An arginine on one of the target's helices meets both chains of the starting antibody Fv. The target is an excisionase family DNA binding domain-containing protein from Bacteroidales. Every structure and effect here is computed, and none has been confirmed by experiment.

Target sequence: MLNEEVLKIVLNDKTFGQREAATIVGGRGRLFRLVGSGAIRAEKKPANRQNGRWYCNAFDVLKHAALK

Starting design: VH: EVQLQQSGAELARPGASVKLSCKASGYTFTDYDMQWVKQRPGQGLEWIGAIEPEGGFTRYIQNFKGKATLTADKSSSTAYMQLSSLASEDSAVYYCAREEFYGNRIALDYWGQGTSVTVSS VL: DIVMTQSPASLSMAIGEKVTIRCITSTDISKYLNWYQQKPGEPPKLLISEASKLQPGVPSRFSSSGYGTDFVFTIENMLSEDVADYYCLQLFGYPDTFGGGTKLEIK

Folding the sequences together gives this model.
Amino acid sequence: MLNEEVLKIVLNDKTFGQREAATIVGGRGRLFRLVGSGAIRAEKKPANRQNGRWYCNAFDVLKHAALK
Amino acid sequence: EVQLQQSGAELARPGASVKLSCKASGYTFTDYDMQWVKQRPGQGLEWIGAIEPEGGFTRYIQNFKGKATLTADKSSSTAYMQLSSLASEDSAVYYCAREEFYGNRIALDYWGQGTSVTVSS
Amino acid sequence: DIVMTQSPASLSMAIGEKVTIRCITSTDISKYLNWYQQKPGEPPKLLISEASKLQPGVPSRFSSSGYGTDFVFTIENMLSEDVADYYCLQLFGYPDTFGGGTKLEIK
């Protein structure tokens, strides 16, 4: 049995990389619109490099899932 | 420099299968997804599907599920597309294209030269 | 799937004229639209990404604008080397989808 409050706590400490996050939300541009609006918390690592990889909050990503 | 070299033209009979290749060079193969696109003579571009070479994950448009199978060989930096149960409507030029999705930029930035497939009865 | 309605399907223009091609999308795709040029016997070539960002080496007579659902591609001062097919492509939502294309010819 899944406990929603435990999942929220655990998932808020986890991230998806940008490729997996885009798959879950149904599009690469859709992911970055959600990141830009603040609906998905994300950060680039390393922050000071142009080609840094983005890591997206797992709870936020799953809240916006569009898997069919 | 980035280069996608596709395999040579294919002539096949109805019902056969062909396997097309796309050899990548000039970049880290596993950092970029590979897309496949169909173009029938005198017609527009139609997206087929994509593969993530690192994990082997694939995505297809509905029309190509069961028709196309995408694979990748990381050791040779080569992506493959197998077309099965060939019919006359499968006669087309097939392109591979690299998808830039590193950071927040998204584009199909480099394309192979295309492979012509002709299905004749 | 996101439907891309590209117009016109064909266009004949004189040298020096302004070319305008439109792409209308079935849903808001933000800025995630690219423009491609395809000359006979060649693969598509990326001209513009992110609705308006010109690729290196692409002449400044090419431009594009738009956001959301309505996008416009422009060639100022048509040249003979601009004879090609042109396509829009959305990279907002899976699956990726192309516009129907525009055949550009000299009048």

Numbering runs sequentially along each chain. Antibody residues are marked heavy or light, and the rest belong to the target. Our arginine is R28, which forms a salt bridge with heavy E99 and touches heavy F101, heavy I106 and light Y94.

## Round 1

For light S30K and F92T, the model expects binding to fall sharply. Light S30 only grazes R33, while light F92 rests against G29, R30 and R33. The variant cannot be placed reliably. Losing the ring may hurt, as may putting lysine near arginine.

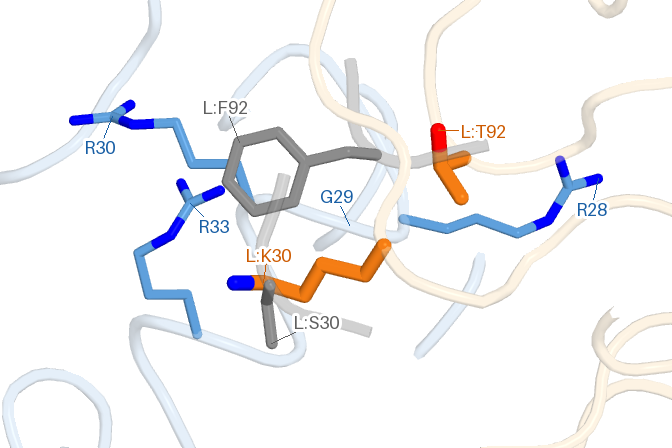
Light F92T and S30K near target R28, G29, R30 and R33, with old side chains gray, new ones orange and target residues blue. Dashes in these pictures mark polar contacts in a single prediction; only those that persist from model to model count as bonds in the text.

## Round 2

As a result of heavy E99L, F101Y and G103D, predicted affinity drops steeply. Heavy F101 normally lies against Q18, R19, A22, R28 and F32, and the backbones of heavy F101 and G103 hydrogen-bond to Q18. No dependable pose emerges, though leucine clearly cannot replace glutamate's salt bridge to R28.

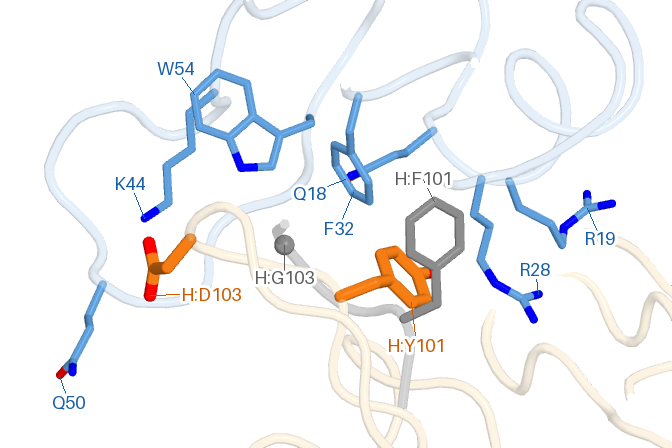
Heavy F101Y and G103D near target Q18, R19, R28, F32 and K44.

## Round 3

Think of heavy D31W and light Y94S as a large predicted downgrade. Heavy 31 trades a backbone hydrogen bond to R19 for contact with P46 and G52. Light 94 leaves G26, G27 and R28 and hydrogen-bonds to T23. The pose shifts, and heavy F101 loses its bond to Q18. New contacts need not compensate for old ones.

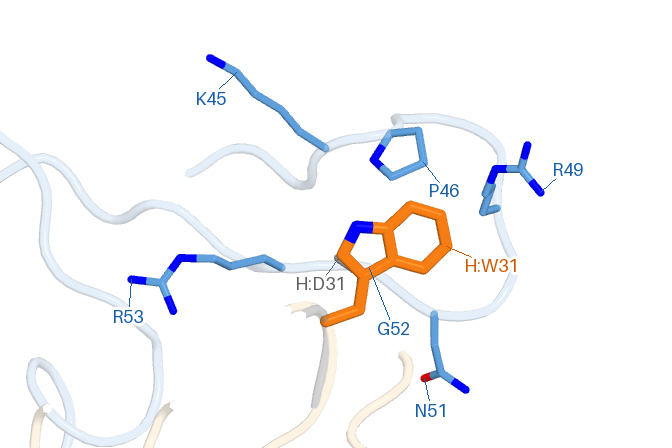
Heavy D31W near target P46, G52 and R53, with the old binder laid onto the new pose.

## Round 4

Heavy P53L and N104Y with light L91T and Y94W probably impair predicted binding severely. Heavy P53 has no lasting contact, heavy N104 touches F32, and light L91 and Y94 bond backbone to backbone with G29 and G26, respectively. The variant's placement is uncertain, so we cannot assign blame.

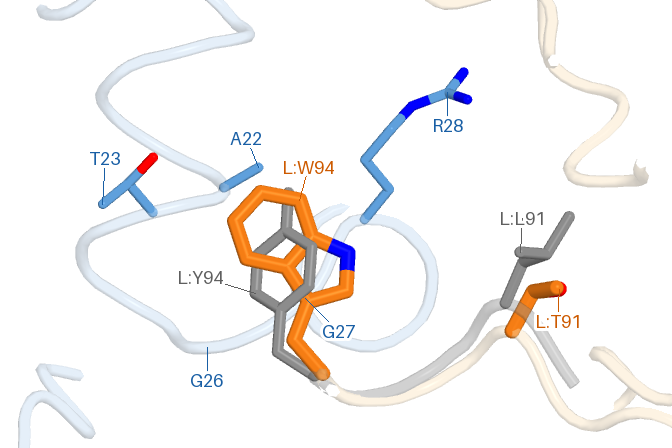
Light Y94W and L91T near target A22, G26, G27 and R28.

## Round 5

For heavy D33W and light F92W, the model expects much weaker binding. Heavy W33 touches R19 but cannot make aspartate's salt bridge. Light W92 keeps the backbone bonds to G29 and R30 and adds one to R28, yet leaves R33. The lost charge pair may outweigh the gains.

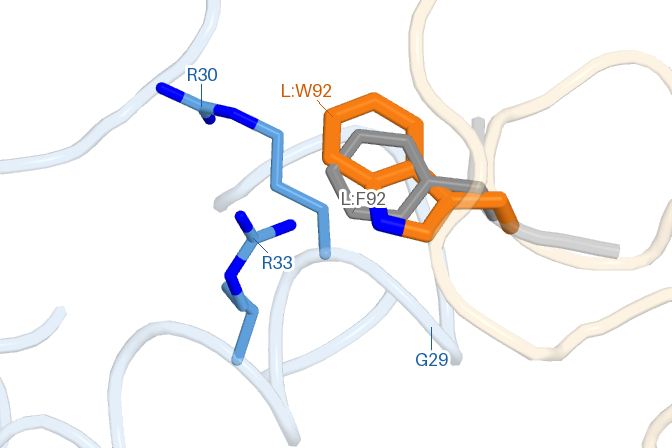
Light F92W near target G29, R30 and R33.

## Round 6

As a result of heavy T30D, D33E and E99W, predicted affinity decreases greatly. Heavy T30 skims R19, heavy D33 pairs with it, and heavy E99 pairs with R28. The variant finds no trustworthy pose. Removing the acid facing R28 is a plausible cause, as is lengthening the one facing R19.

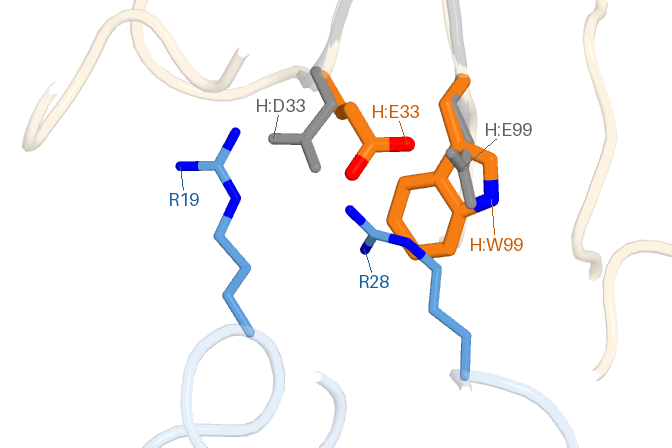
Heavy E99W and D33E near target R19 and R28, with the variant laid onto the earlier pose.

## Round 7

Think of heavy Y102E and light F92D as a downgrade to predicted binding. Heavy 102 nearly loses touch with N51. Light D92 forms a salt bridge with R33, but light D28 loses its own, and the backbone bonds from light 91 and 92 to G29 disappear. The new acid seems merely to replace an existing partner.

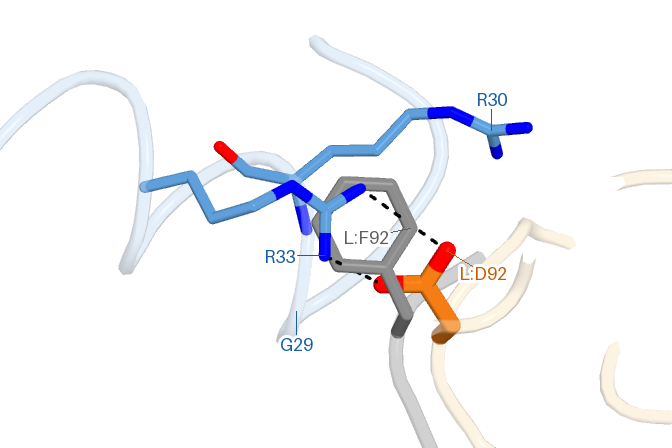
Light F92D near target G29, R30 and R33.

## Round 8

Heavy Y32G, P53A and F101Y probably weaken modelled binding a great deal. Heavy Y32 and P53 have little direct contact, whereas heavy F101 is closely surrounded. As in round 2, the pose is unresolved. An added hydroxyl may fit poorly there, though the other edits could loosen their loops.

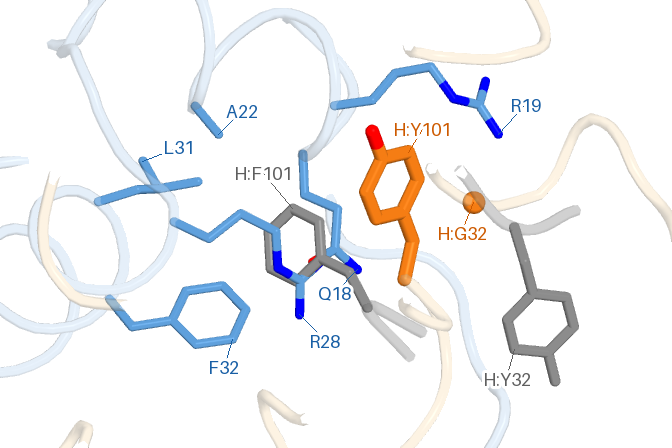
Heavy F101Y and Y32G near target Q18, R19, A22, R28 and F32.

## Round 9

For heavy T30Y and F101H, the model expects binding to fall a long way. Heavy 30 moves from brushing R19 to brushing R53, and heavy D31 loses its bond to R19. Of phenylalanine's partners, heavy H101 retains only Q18. A smaller, polar ring seems to fill this space poorly.

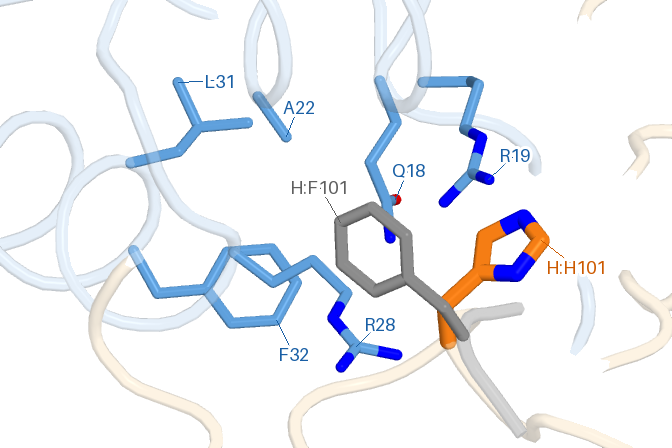
Heavy F101H near target Q18, R19, A22, R28 and F32.

## Round 10

As a result of heavy G103D and N104G, predicted affinity increases. Heavy 103 exchanges its backbone bond to Q18 for a salt bridge with K44, on a target strand. Heavy 104 withdraws from F32, which heavy I106 and light Y32 now touch. The charge pair may explain the gain, perhaps helped by glycine's flexibility. Both edits carry forward.

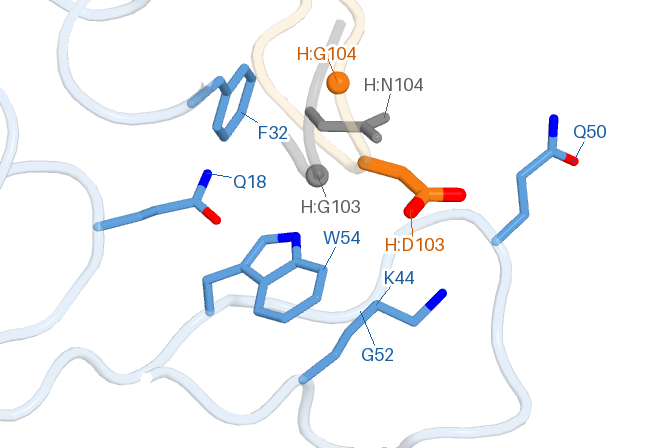
Heavy G103D and N104G near target Q18, F32 and K44.

## Round 11

Think of heavy D31W, D103Y and R105W as a major predicted downgrade from the best design so far. Heavy Y103 leans on W54 but gives up the K44 salt bridge, a likely cost. Heavy 31 switches its backbone bond from R53 to R19, and heavy 105 stays marginal to F32.

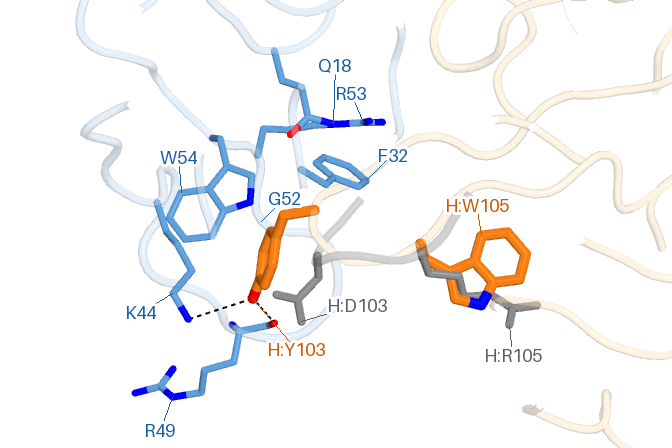
Heavy D103Y and R105W near target F32, K44 and W54.

## Round 12

Heavy E52D and G104H probably make little difference to predicted binding. The shorter acid keeps the salt bridge to R19 with less surface contact, while histidine meets F32 more fully than glycine does. Both changes may be minor, or they may cancel. Neither is kept in this round.

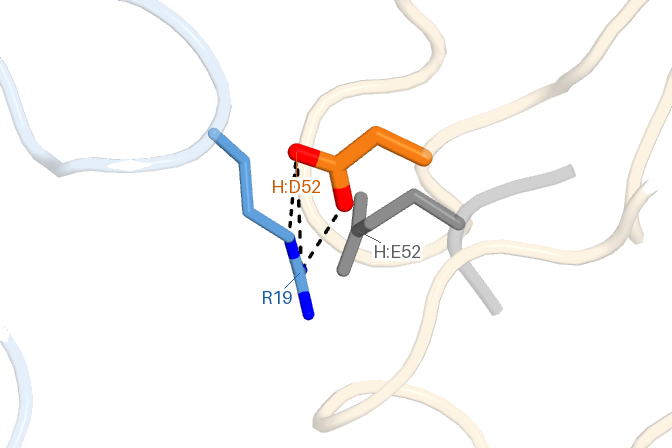
Heavy E52D near target R19.

## Round 13

For heavy E52D, E99D and I106V with light L91T, the model expects binding to rise. All keep their partners: heavy 52 with R19, heavy 99 with R28, heavy 106 with R28 and F32, and light 91 with G29. Elsewhere, the heavy T30 backbone bonds to R19, and heavy D31 pairs with R53. Smaller side chains may let the loops settle closer. This becomes the best design so far.

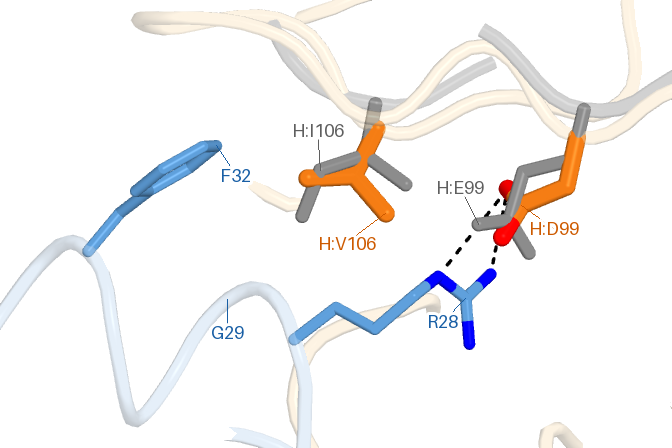
Heavy I106V and E99D near target R28, G29 and F32.

## Round 14

As a result of heavy P53L and G104H with light G93D, predicted affinity increases. Light 93, previously just grazing G26 and G27, forms a salt bridge with R30. Heavy H104 now hydrogen-bonds to the Q50 backbone, heavy D103 gains F32 and W54, and heavy 53 loses its faint touch on R19. The new polar contacts plausibly help, though no edit is isolated. All three carry forward.

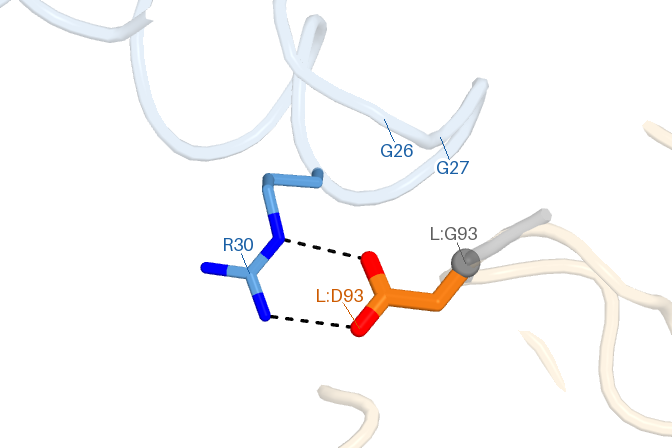
Light G93D near target G26, G27 and R30.

## Round 15

Think of heavy D99T and F101I as a steep predicted downgrade. Threonine loses the R28 salt bridge and has no stable partner. Isoleucine keeps only R28 from the ring's broad footprint, and the antibody adopts a different pose. Together, the acid and ring seem to help fix its orientation.

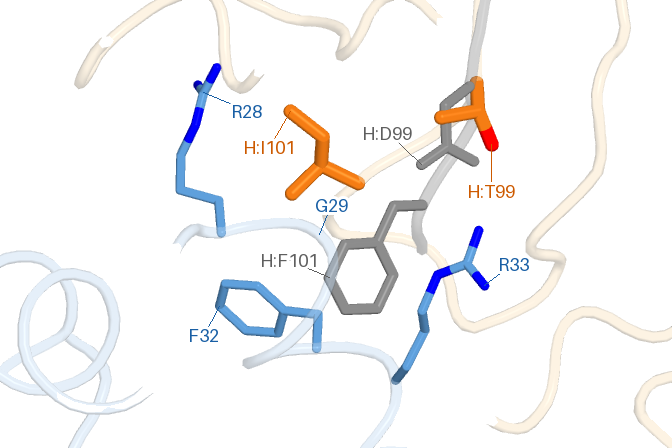
Heavy F101I and D99T near target R28, G29 and F32, with the old binder laid onto the new pose.

## Round 16

Heavy D31F, D99E and F101H probably impair predicted binding badly. Heavy 31 loses the charge that pairs with R53, and the ring against Q18 and F32 turns polar. The variant cannot be positioned with confidence. Glutamate at heavy 99 reaches R28 in earlier designs, making it the less likely culprit.

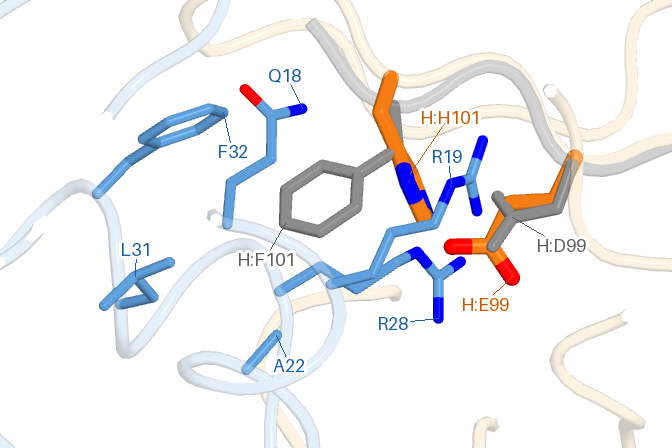
Heavy F101H and D99E near target Q18, R19, R28 and F32, with the variant laid onto the earlier pose.

## What the predictions favor

The best design overall comes from round 14, with a confidently modelled interface and far better predicted binding than the start. It carries heavy E52D, P53L, E99D, G103D, N104H and I106V, plus light L91T and G93D.

Final design: VH: EVQLQQSGAELARPGASVKLSCKASGYTFTDYDMQWVKQRPGQGLEWIGAIDLEGGFTRYIQNFKGKATLTADKSSSTAYMQLSSLASEDSAVYYCARDEFYDHRVALDYWGQGTSVTVSS VL: DIVMTQSPASLSMAIGEKVTIRCITSTDISKYLNWYQQKPGEPPKLLISEASKLQPGVPSRFSSSGYGTDFVFTIENMLSEDVADYYCLQTFDYPDTFGGGTKLEIK

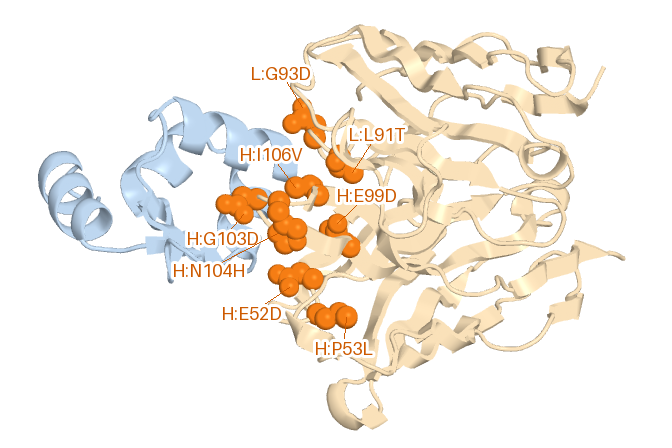
The final complex, with the target pale blue, the binder pale orange and side chains that differ from the start as orange spheres.

The predictions favor acids matched to this site's positive charges. Heavy D99 and light D96 face R28, heavy D33 faces R19, heavy D31 faces R53, and heavy D103 faces K44. Light D93 and D28 meet R30 and R33, respectively.

Among those charges, they favor phenylalanine at heavy 101, between Q18 and F32, and light F92 and Y94 along the stretch from G26 to R30, where the backbones hydrogen-bond. Compact residues suit heavy 106 and light 91, and histidine at heavy 104 can reach Q50.

Avoid trading the paired acids for bulky or neutral side chains, or replacing those aromatic residues, even with similar rings. Since every round combines edits, each preference for a single position remains an inference.